Changing a nanobody against a bacterial DUF1993 protein

A glutamate on a helix of the target, a DUF1993 domain-containing protein from bacteria, lay between two positively charged side chains of the starting nanobody. Nothing here was made or assayed, and all structures and binding effects were computed.

Target sequence: MKLSYFELTVPVVTKNLTNLKVIFLKGWDAAQAEGMSETVFLGQRLTEDMFSLSKQIQIATDIAKASPARLCGTDMITLEDNETTVAELVARIDKVIDHLTQYTPEQFEGAAERKIELSYMPGKFQFGKDFLPDFVLPNFFFHCTMAYALIRAQGVEIGKKDFVGSLKLHDKA

Starting nanobody: QVQLVESGGALVQPGGSLRLSCAASGFTISSKAVRWYRQAPGKEREWVAGMNMGGLYASYEDSVKGRFTISRDDARNTVYLQMNSLKPEDTAVYYCNVKLRESYWGQGTQVTVSS

Computed backbone of the complex, before any changes:
Amino acid sequence: MKLSYFELTVPVVTKNLTNLKVIFLKGWDAAQAEGMSETVFLGQRLTEDMFSLSKQIQIATDIAKASPARLCGTDMITLEDNETTVAELVARIDKVIDHLTQYTPEQFEGAAERKIELSYMPGKFQFGKDFLPDFVLPNFFFHCTMAYALIRAQGVEIGKKDFVGSLKLHDKA
Amino acid sequence: QVQLVESGGALVQPGGSLRLSCAASGFTISSKAVRWYRQAPGKEREWVAGMNMGGLYASYEDSVKGRFTISRDDARNTVYLQMNSLKPEDTAVYYCNVKLRESYWGQGTQVTVSS
């Protein structure tokens, strides 16, 4: 068995968004216990010139929704970047995860050769075989890691185990 | 035995300034998130200012932004709150908090802003 474009996209971003939701809610529980306002919690940054926690989640979910659609050549759901509450951001994550359940491995046939135009580089495109490893995976994990780091930096009791989550393990003997 | 001791609270006129200090003992504050809270009579404790574990980002509640500055001196194991342009609504007991696995709190220092 070899890994397909489906297997490297949909279950990967779905699992990592699920883990990120748990981390995000742990962060919010801790912030509430301390009396931190929702606005201050969502507005946390690593430094002044980096995106806020809310923006990191918005970008991670945008990448997760757009990447299968672009590899498959299908329509994607519309997400407005207007969330101002934890509940709205959780709903955003859930909406993307739910949308992702509709993809099948067969829809990714031809993904390797699909020409994917890049809005940030007008007149240029990537083939799907380059788009996935060059742009999708690094970008998605960057924003997921940033969201994790912002919550950890507040002193919340989370670690790499929370980020990676469960593993498929088999007994050696 | 973890201890946080706030100092510097005083009676001050509107428009005045104060600098609060919070000395930690029994642990080091380096690589930990630090915060200031306040509690006015009959009100819930509210978050005022915080600095993340890396010390690279400070955040403030809207009502104090631009007037208050949180800082830390890890070598002296001390957290500070510089309070400028003080208003009567800033009157409260101010508490220091350092977040590790658990939150540690000081006893508080009284700030009174009155003419």

Numbering is sequential along each chain, without an antibody scheme. That glutamate, E34, formed salt bridges with the binder's R35 in CDR1 and K99 in CDR3, and hydrogen-bonded to framework Y37. Framework W47 rested on the target's M36 and V40. CDR2 lay along the target loop from Q44 to E48, while the target's stretch from A153 to E157 met all three CDRs. Each step was made on the best design so far and compared with it.

The first step, A33Y/R35H in CDR1, was predicted to weaken binding greatly, and no reliable pose emerged. The binder's A33 had sat against the target's Q154, while R35 had linked E34 to Q154. Tyrosine may have crowded the site, and histidine is shorter than arginine and mostly uncharged, but the two effects could not be separated.

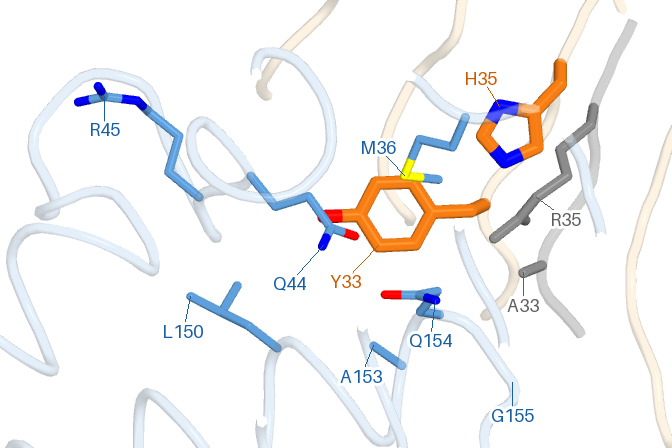
A33Y/R35H near the target's A153 and Q154, with old side chains in gray, new ones in orange and target residues in blue. In every panel, a dashed line is a polar contact in that particular model; the description keeps to bonds found in a majority of the models.

A33N/S103N left the modelled interface about as good as before, and was not kept. The binder's N33 hydrogen-bonded to the backbone of the target's A153, and position 103 in CDR3 gave up a faint contact with E34. The new bond may have been offset elsewhere, since Y37 lost its bond to the E34 side chain and M53 its packing on A153.

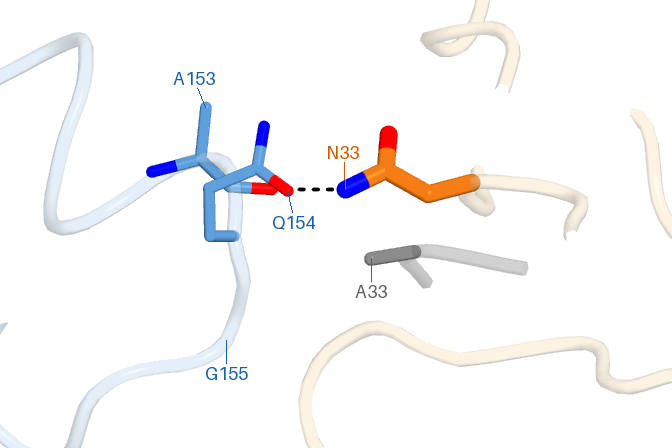
A33N beside the target's A153, Q154 and G155.

M53W in CDR2 was predicted to bind worse. Methionine had rested on the target's A153, with a hydrogen bond between their backbones. Tryptophan kept the contact but lost the bond, suggesting that its rigid bulk disturbed the alignment of the chains.

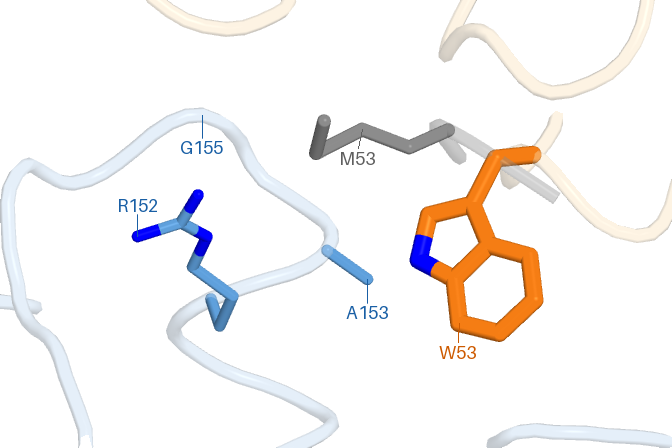
M53W with the target's R152, A153 and G155.

For K99D, the predicted effect was strongly negative, with no dependable pose. The binder's lysine had lain against the target's E34 and G155. Aspartate removed its salt bridge and probably put like charges close together.

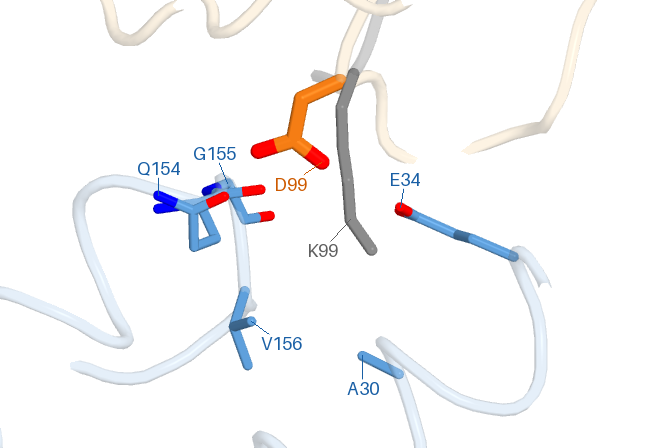
K99D, laid onto the earlier design's pose, near the target's E34 and G155.

With K99Y/R101N in CDR3, the modelled interface deteriorated. The binder's Y99 still reached the target's G155 but could not form the salt bridge to E34. N101 only grazed the target's E157, which arginine had lain against, and the binder's Y57 left T47. Both changes removed positive charge beside a glutamate, so either could have contributed.

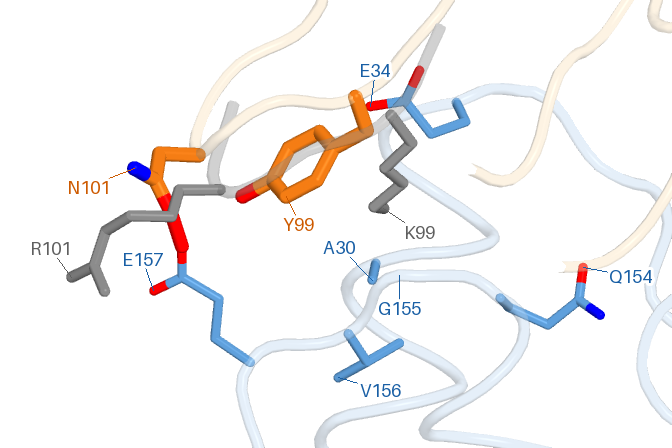
K99Y/R101N with the target's E34, G155 and E157.

R35K/Y57F was predicted to be very harmful, and the model could not place the binder with confidence. Lysine kept the charge at 35 but lacks the forked end with which arginine had engaged both E34 and Q154. Phenylalanine removed the hydroxyl from the CDR2 ring that had covered the target's Q44, R45, T47 and E48.

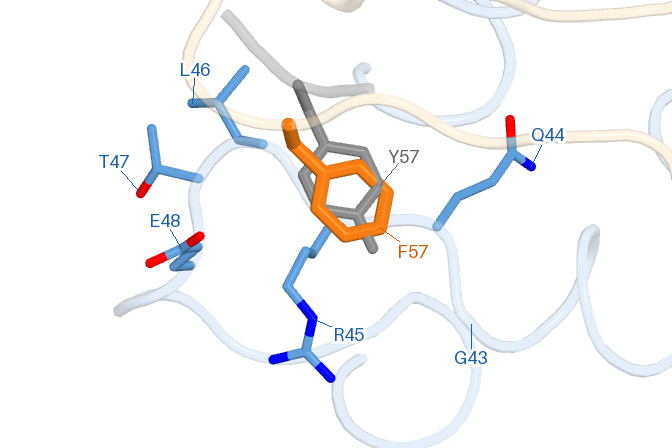
Y57F along the target's residues G43 to E48.

N52Y/S59D in CDR2 was also predicted to bind far worse, without a settled pose. The binder's N52 had lightly brushed the target's R45, L46, A153 and Q154, a space perhaps too narrow for tyrosine. S59 had hydrogen-bonded to the target's Q44, and a charged aspartate may have suited that contact poorly.

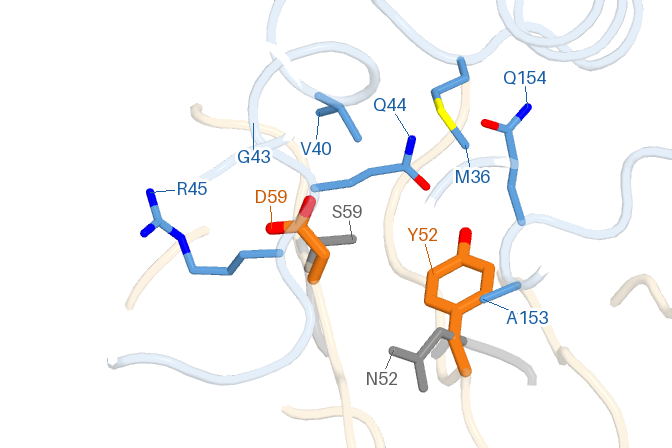
N52Y/S59D near the target's Q44, R45, A153 and Q154.

M53A/R101Y was predicted to strengthen binding and became the best design so far. The binder's A53 kept both the backbone bond and the packing with the target's A153, so neither required a long side chain. Y101 lay against the target's R152 and E157, hydrogen-bonded to R152 and made a backbone bond with G155. These contacts plausibly outweighed the loss of Y37's bond to the E34 side chain and Y57's contact with T47, though neither change was tested alone.

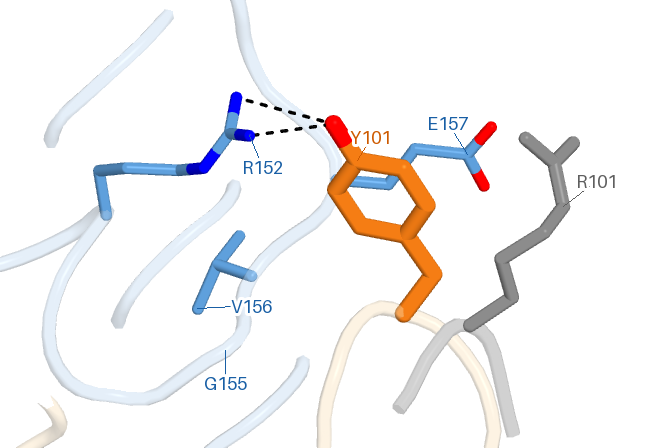
R101Y with the target's R152, G155 and E157.

The predicted effect of Y101N was severely negative, leaving no trustworthy pose. Asparagine can hydrogen-bond, but it probably lacked the reach and flat surface with which tyrosine had met the target's R152 and E157. As a single change, it showed that this design depended on the side chain at 101.

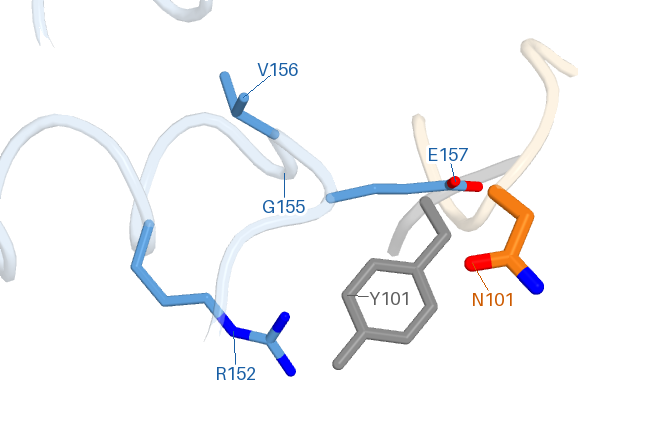
Y101N beside the target's R152, G155 and E157.

N52Q/Y101H was predicted to weaken binding sharply, and the pose became uncertain. The binder's N52 by now hydrogen-bonded to the backbone of the target's R45 and rested on A153. Glutamine's extra carbon may have misplaced the amide, while histidine offered R152 and E157 a smaller ring.

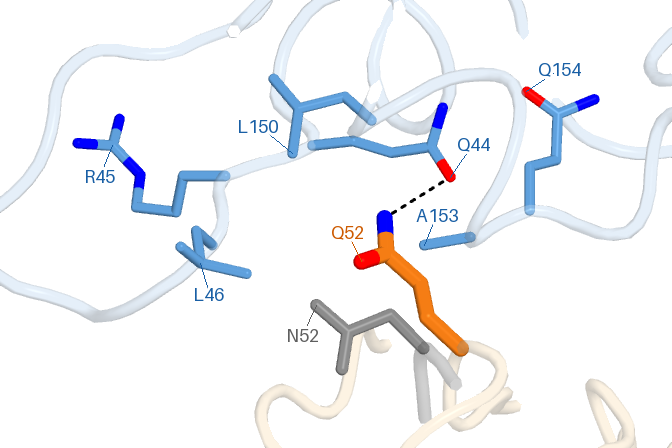
N52Q among the target's R45, L46 and A153.

R35W/Y101W was predicted to be highly harmful and gave no convincing pose. Tryptophan at 35 could not supply the salt bridge to the target's E34. At 101 it kept an aromatic face but lacked tyrosine's hydroxyl, and its own effect remained unknown.

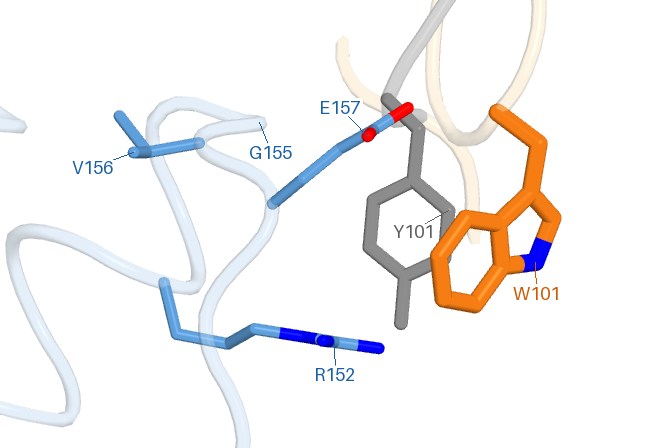
Y101W near the target's R152 and E157.

Under Y57D/K99R, the modelled interface deteriorated. The binder's R99 preserved the salt bridge to E34 and added contact with the target's A30, and Y37 and W105 gained contacts with E34. Y57, however, had hydrogen-bonded to the backbone of the target's G43 and covered Q44, R45 and E48, whereas aspartate only skimmed the loop. The binder's N52, L56 and S59 also lost contacts there, which pointed to the missing ring as the likelier cause.

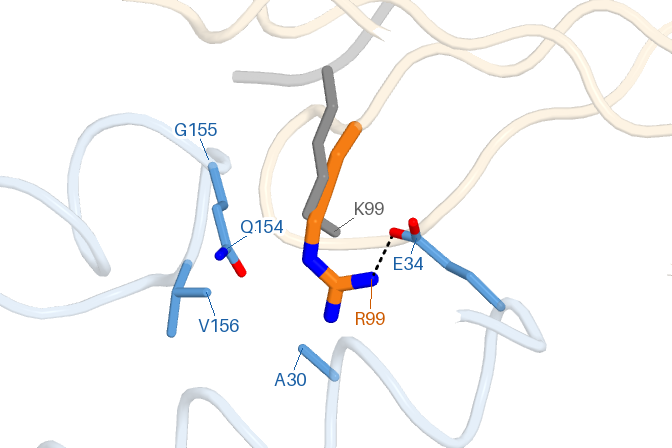
K99R with the target's A30, E34 and G155.

N52L/A53F was predicted to bind much worse. Both new side chains rested on the target's A153, but the hydrogen bonds to the R45 and A153 backbones disappeared. The binder's Y57 shifted from G43 and Q44 toward T47, and W47 gained a backbone bond with the target's G35. As with tryptophan at 53, hydrophobic bulk seemed a poor substitute for well-aligned hydrogen bonds.

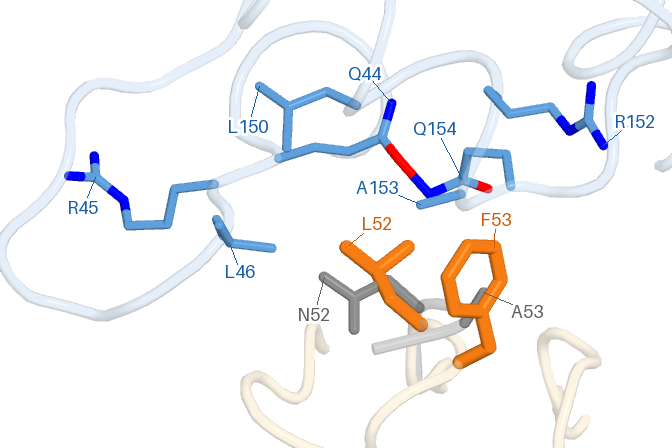
N52L/A53F near the target's R45, A153 and Q154.

For L100D/Y101R in CDR3, the predicted effect was negative. The restored arginine lost tyrosine's contacts and sat near the target's R152, where like charges probably repelled. D100, like the leucine before it, made only glancing contact around G155. Elsewhere, the binder's N52 came away from A153 and Y57 regained T47.

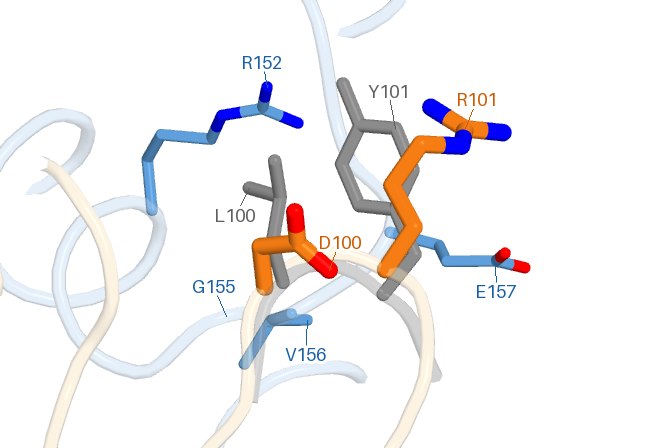
L100D/Y101R with the target's R152, G155, V156 and E157.

R35L/S103R was predicted to weaken binding drastically, with no credible pose. Leucine could neither pair with the target's E34 nor hydrogen-bond to the Q154 backbone as arginine had. The binder's S103 had scarcely reached E34, so position 35 was the more obvious suspect.

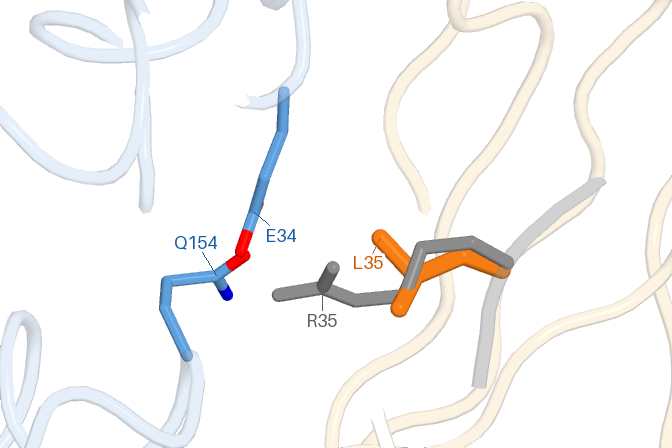
R35L, laid onto the earlier design's pose, beside the target's E34 and Q154.

With L100N/S103R, the modelled interface improved greatly, and this became the best design so far. Neither new residue held a lasting contact with the target. The binder's R35 regained a hydrogen bond to the Q154 side chain and W47 gained one to E34, while Y37 lost its packing on E34, N52 its bond to R45 and Y101 its bond to R152. These contacts did not explain so large a gain, which may have come through the shape of CDR3. The presence of R103 here also suggested that R35L had caused the previous loss.

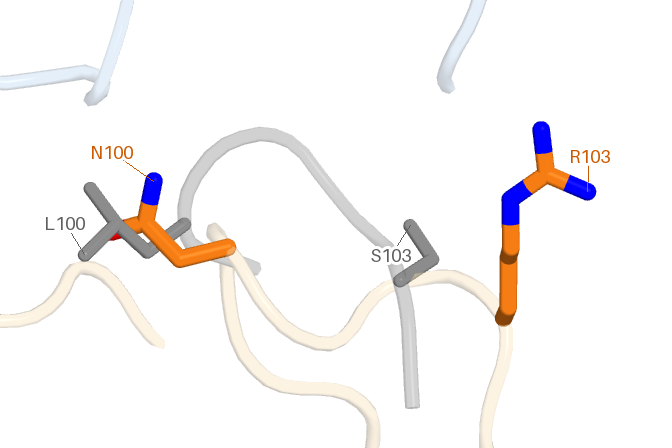
L100N/S103R, with the old binder laid onto the new pose and no target residue close enough to be drawn.

R35I/S59N was predicted to bind far worse, and no clear pose was found. Isoleucine removed the binder's salt bridge to E34 and its hydrogen bond to Q154. The longer asparagine may also have upset the bond that S59 had made with the target's Q44.

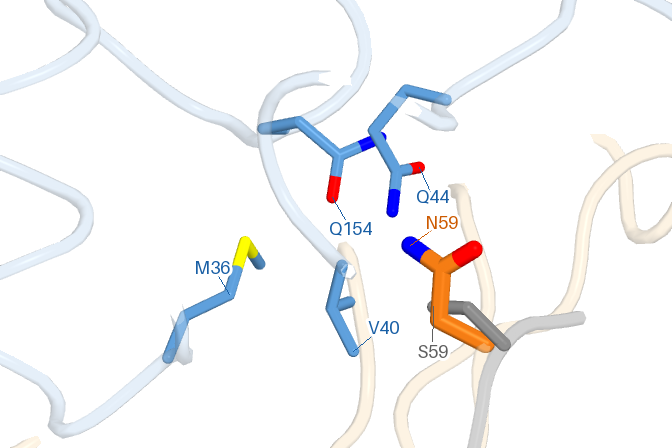
S59N, laid onto the earlier design's pose, near the target's V40 and Q44.

L56G in CDR2 was predicted to be helpful and was kept. Leucine had rested on the target's T47, whereas glycine formed a backbone bond with E48, and the binder's N52 gained a bond to the L46 backbone. Removing the side chain probably let the two loops settle closer together.

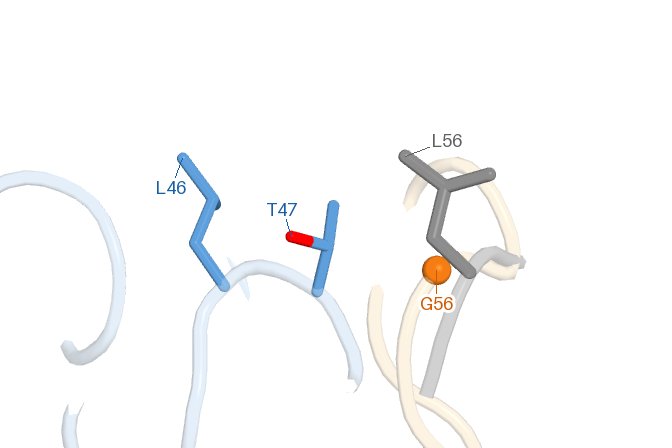
L56G beside the target's L46 and T47.

That design was the best overall. It carried M53A/L56G/L100N/R101Y/S103R, had a confidently modelled interface and was predicted to bind far better than the start.

Final nanobody: QVQLVESGGALVQPGGSLRLSCAASGFTISSKAVRWYRQAPGKEREWVAGMNAGGGYASYEDSVKGRFTISRDDARNTVYLQMNSLKPEDTAVYYCNVKNYERYWGQGTQVTVSS

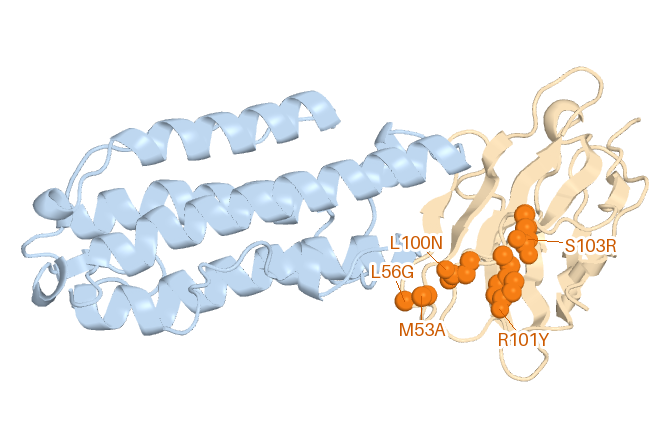
The final complex, with the target in pale blue, the binder in pale orange and side chains that differ from the start as orange spheres.

Around the target's E34, the predictions favored positive charge: arginine at binder position 35, which also reached Q154, and lysine at 99, where arginine likewise kept the salt bridge. Every variant lacking R35 lost its pose, although each carried a second change. Framework Y37 and W47 added hydrogen bonds at E34, with W47 also covering M36 and V40.

Along the target's G43 to E48 and at A153, they favored a close-fitting CDR2 rich in bonds to the backbone, with asparagine at 52, room-saving alanine at 53, glycine at 56, tyrosine at 57 and serine at 59. In CDR3 they favored tyrosine at 101, though it was not among the final model's main contacts, and the pair N100 and R103, whose benefit appeared indirect. They weighed against replacing R35, against an acid at 99, against large rings at 52 or 53, and against giving up either tyrosine at 57 or 101.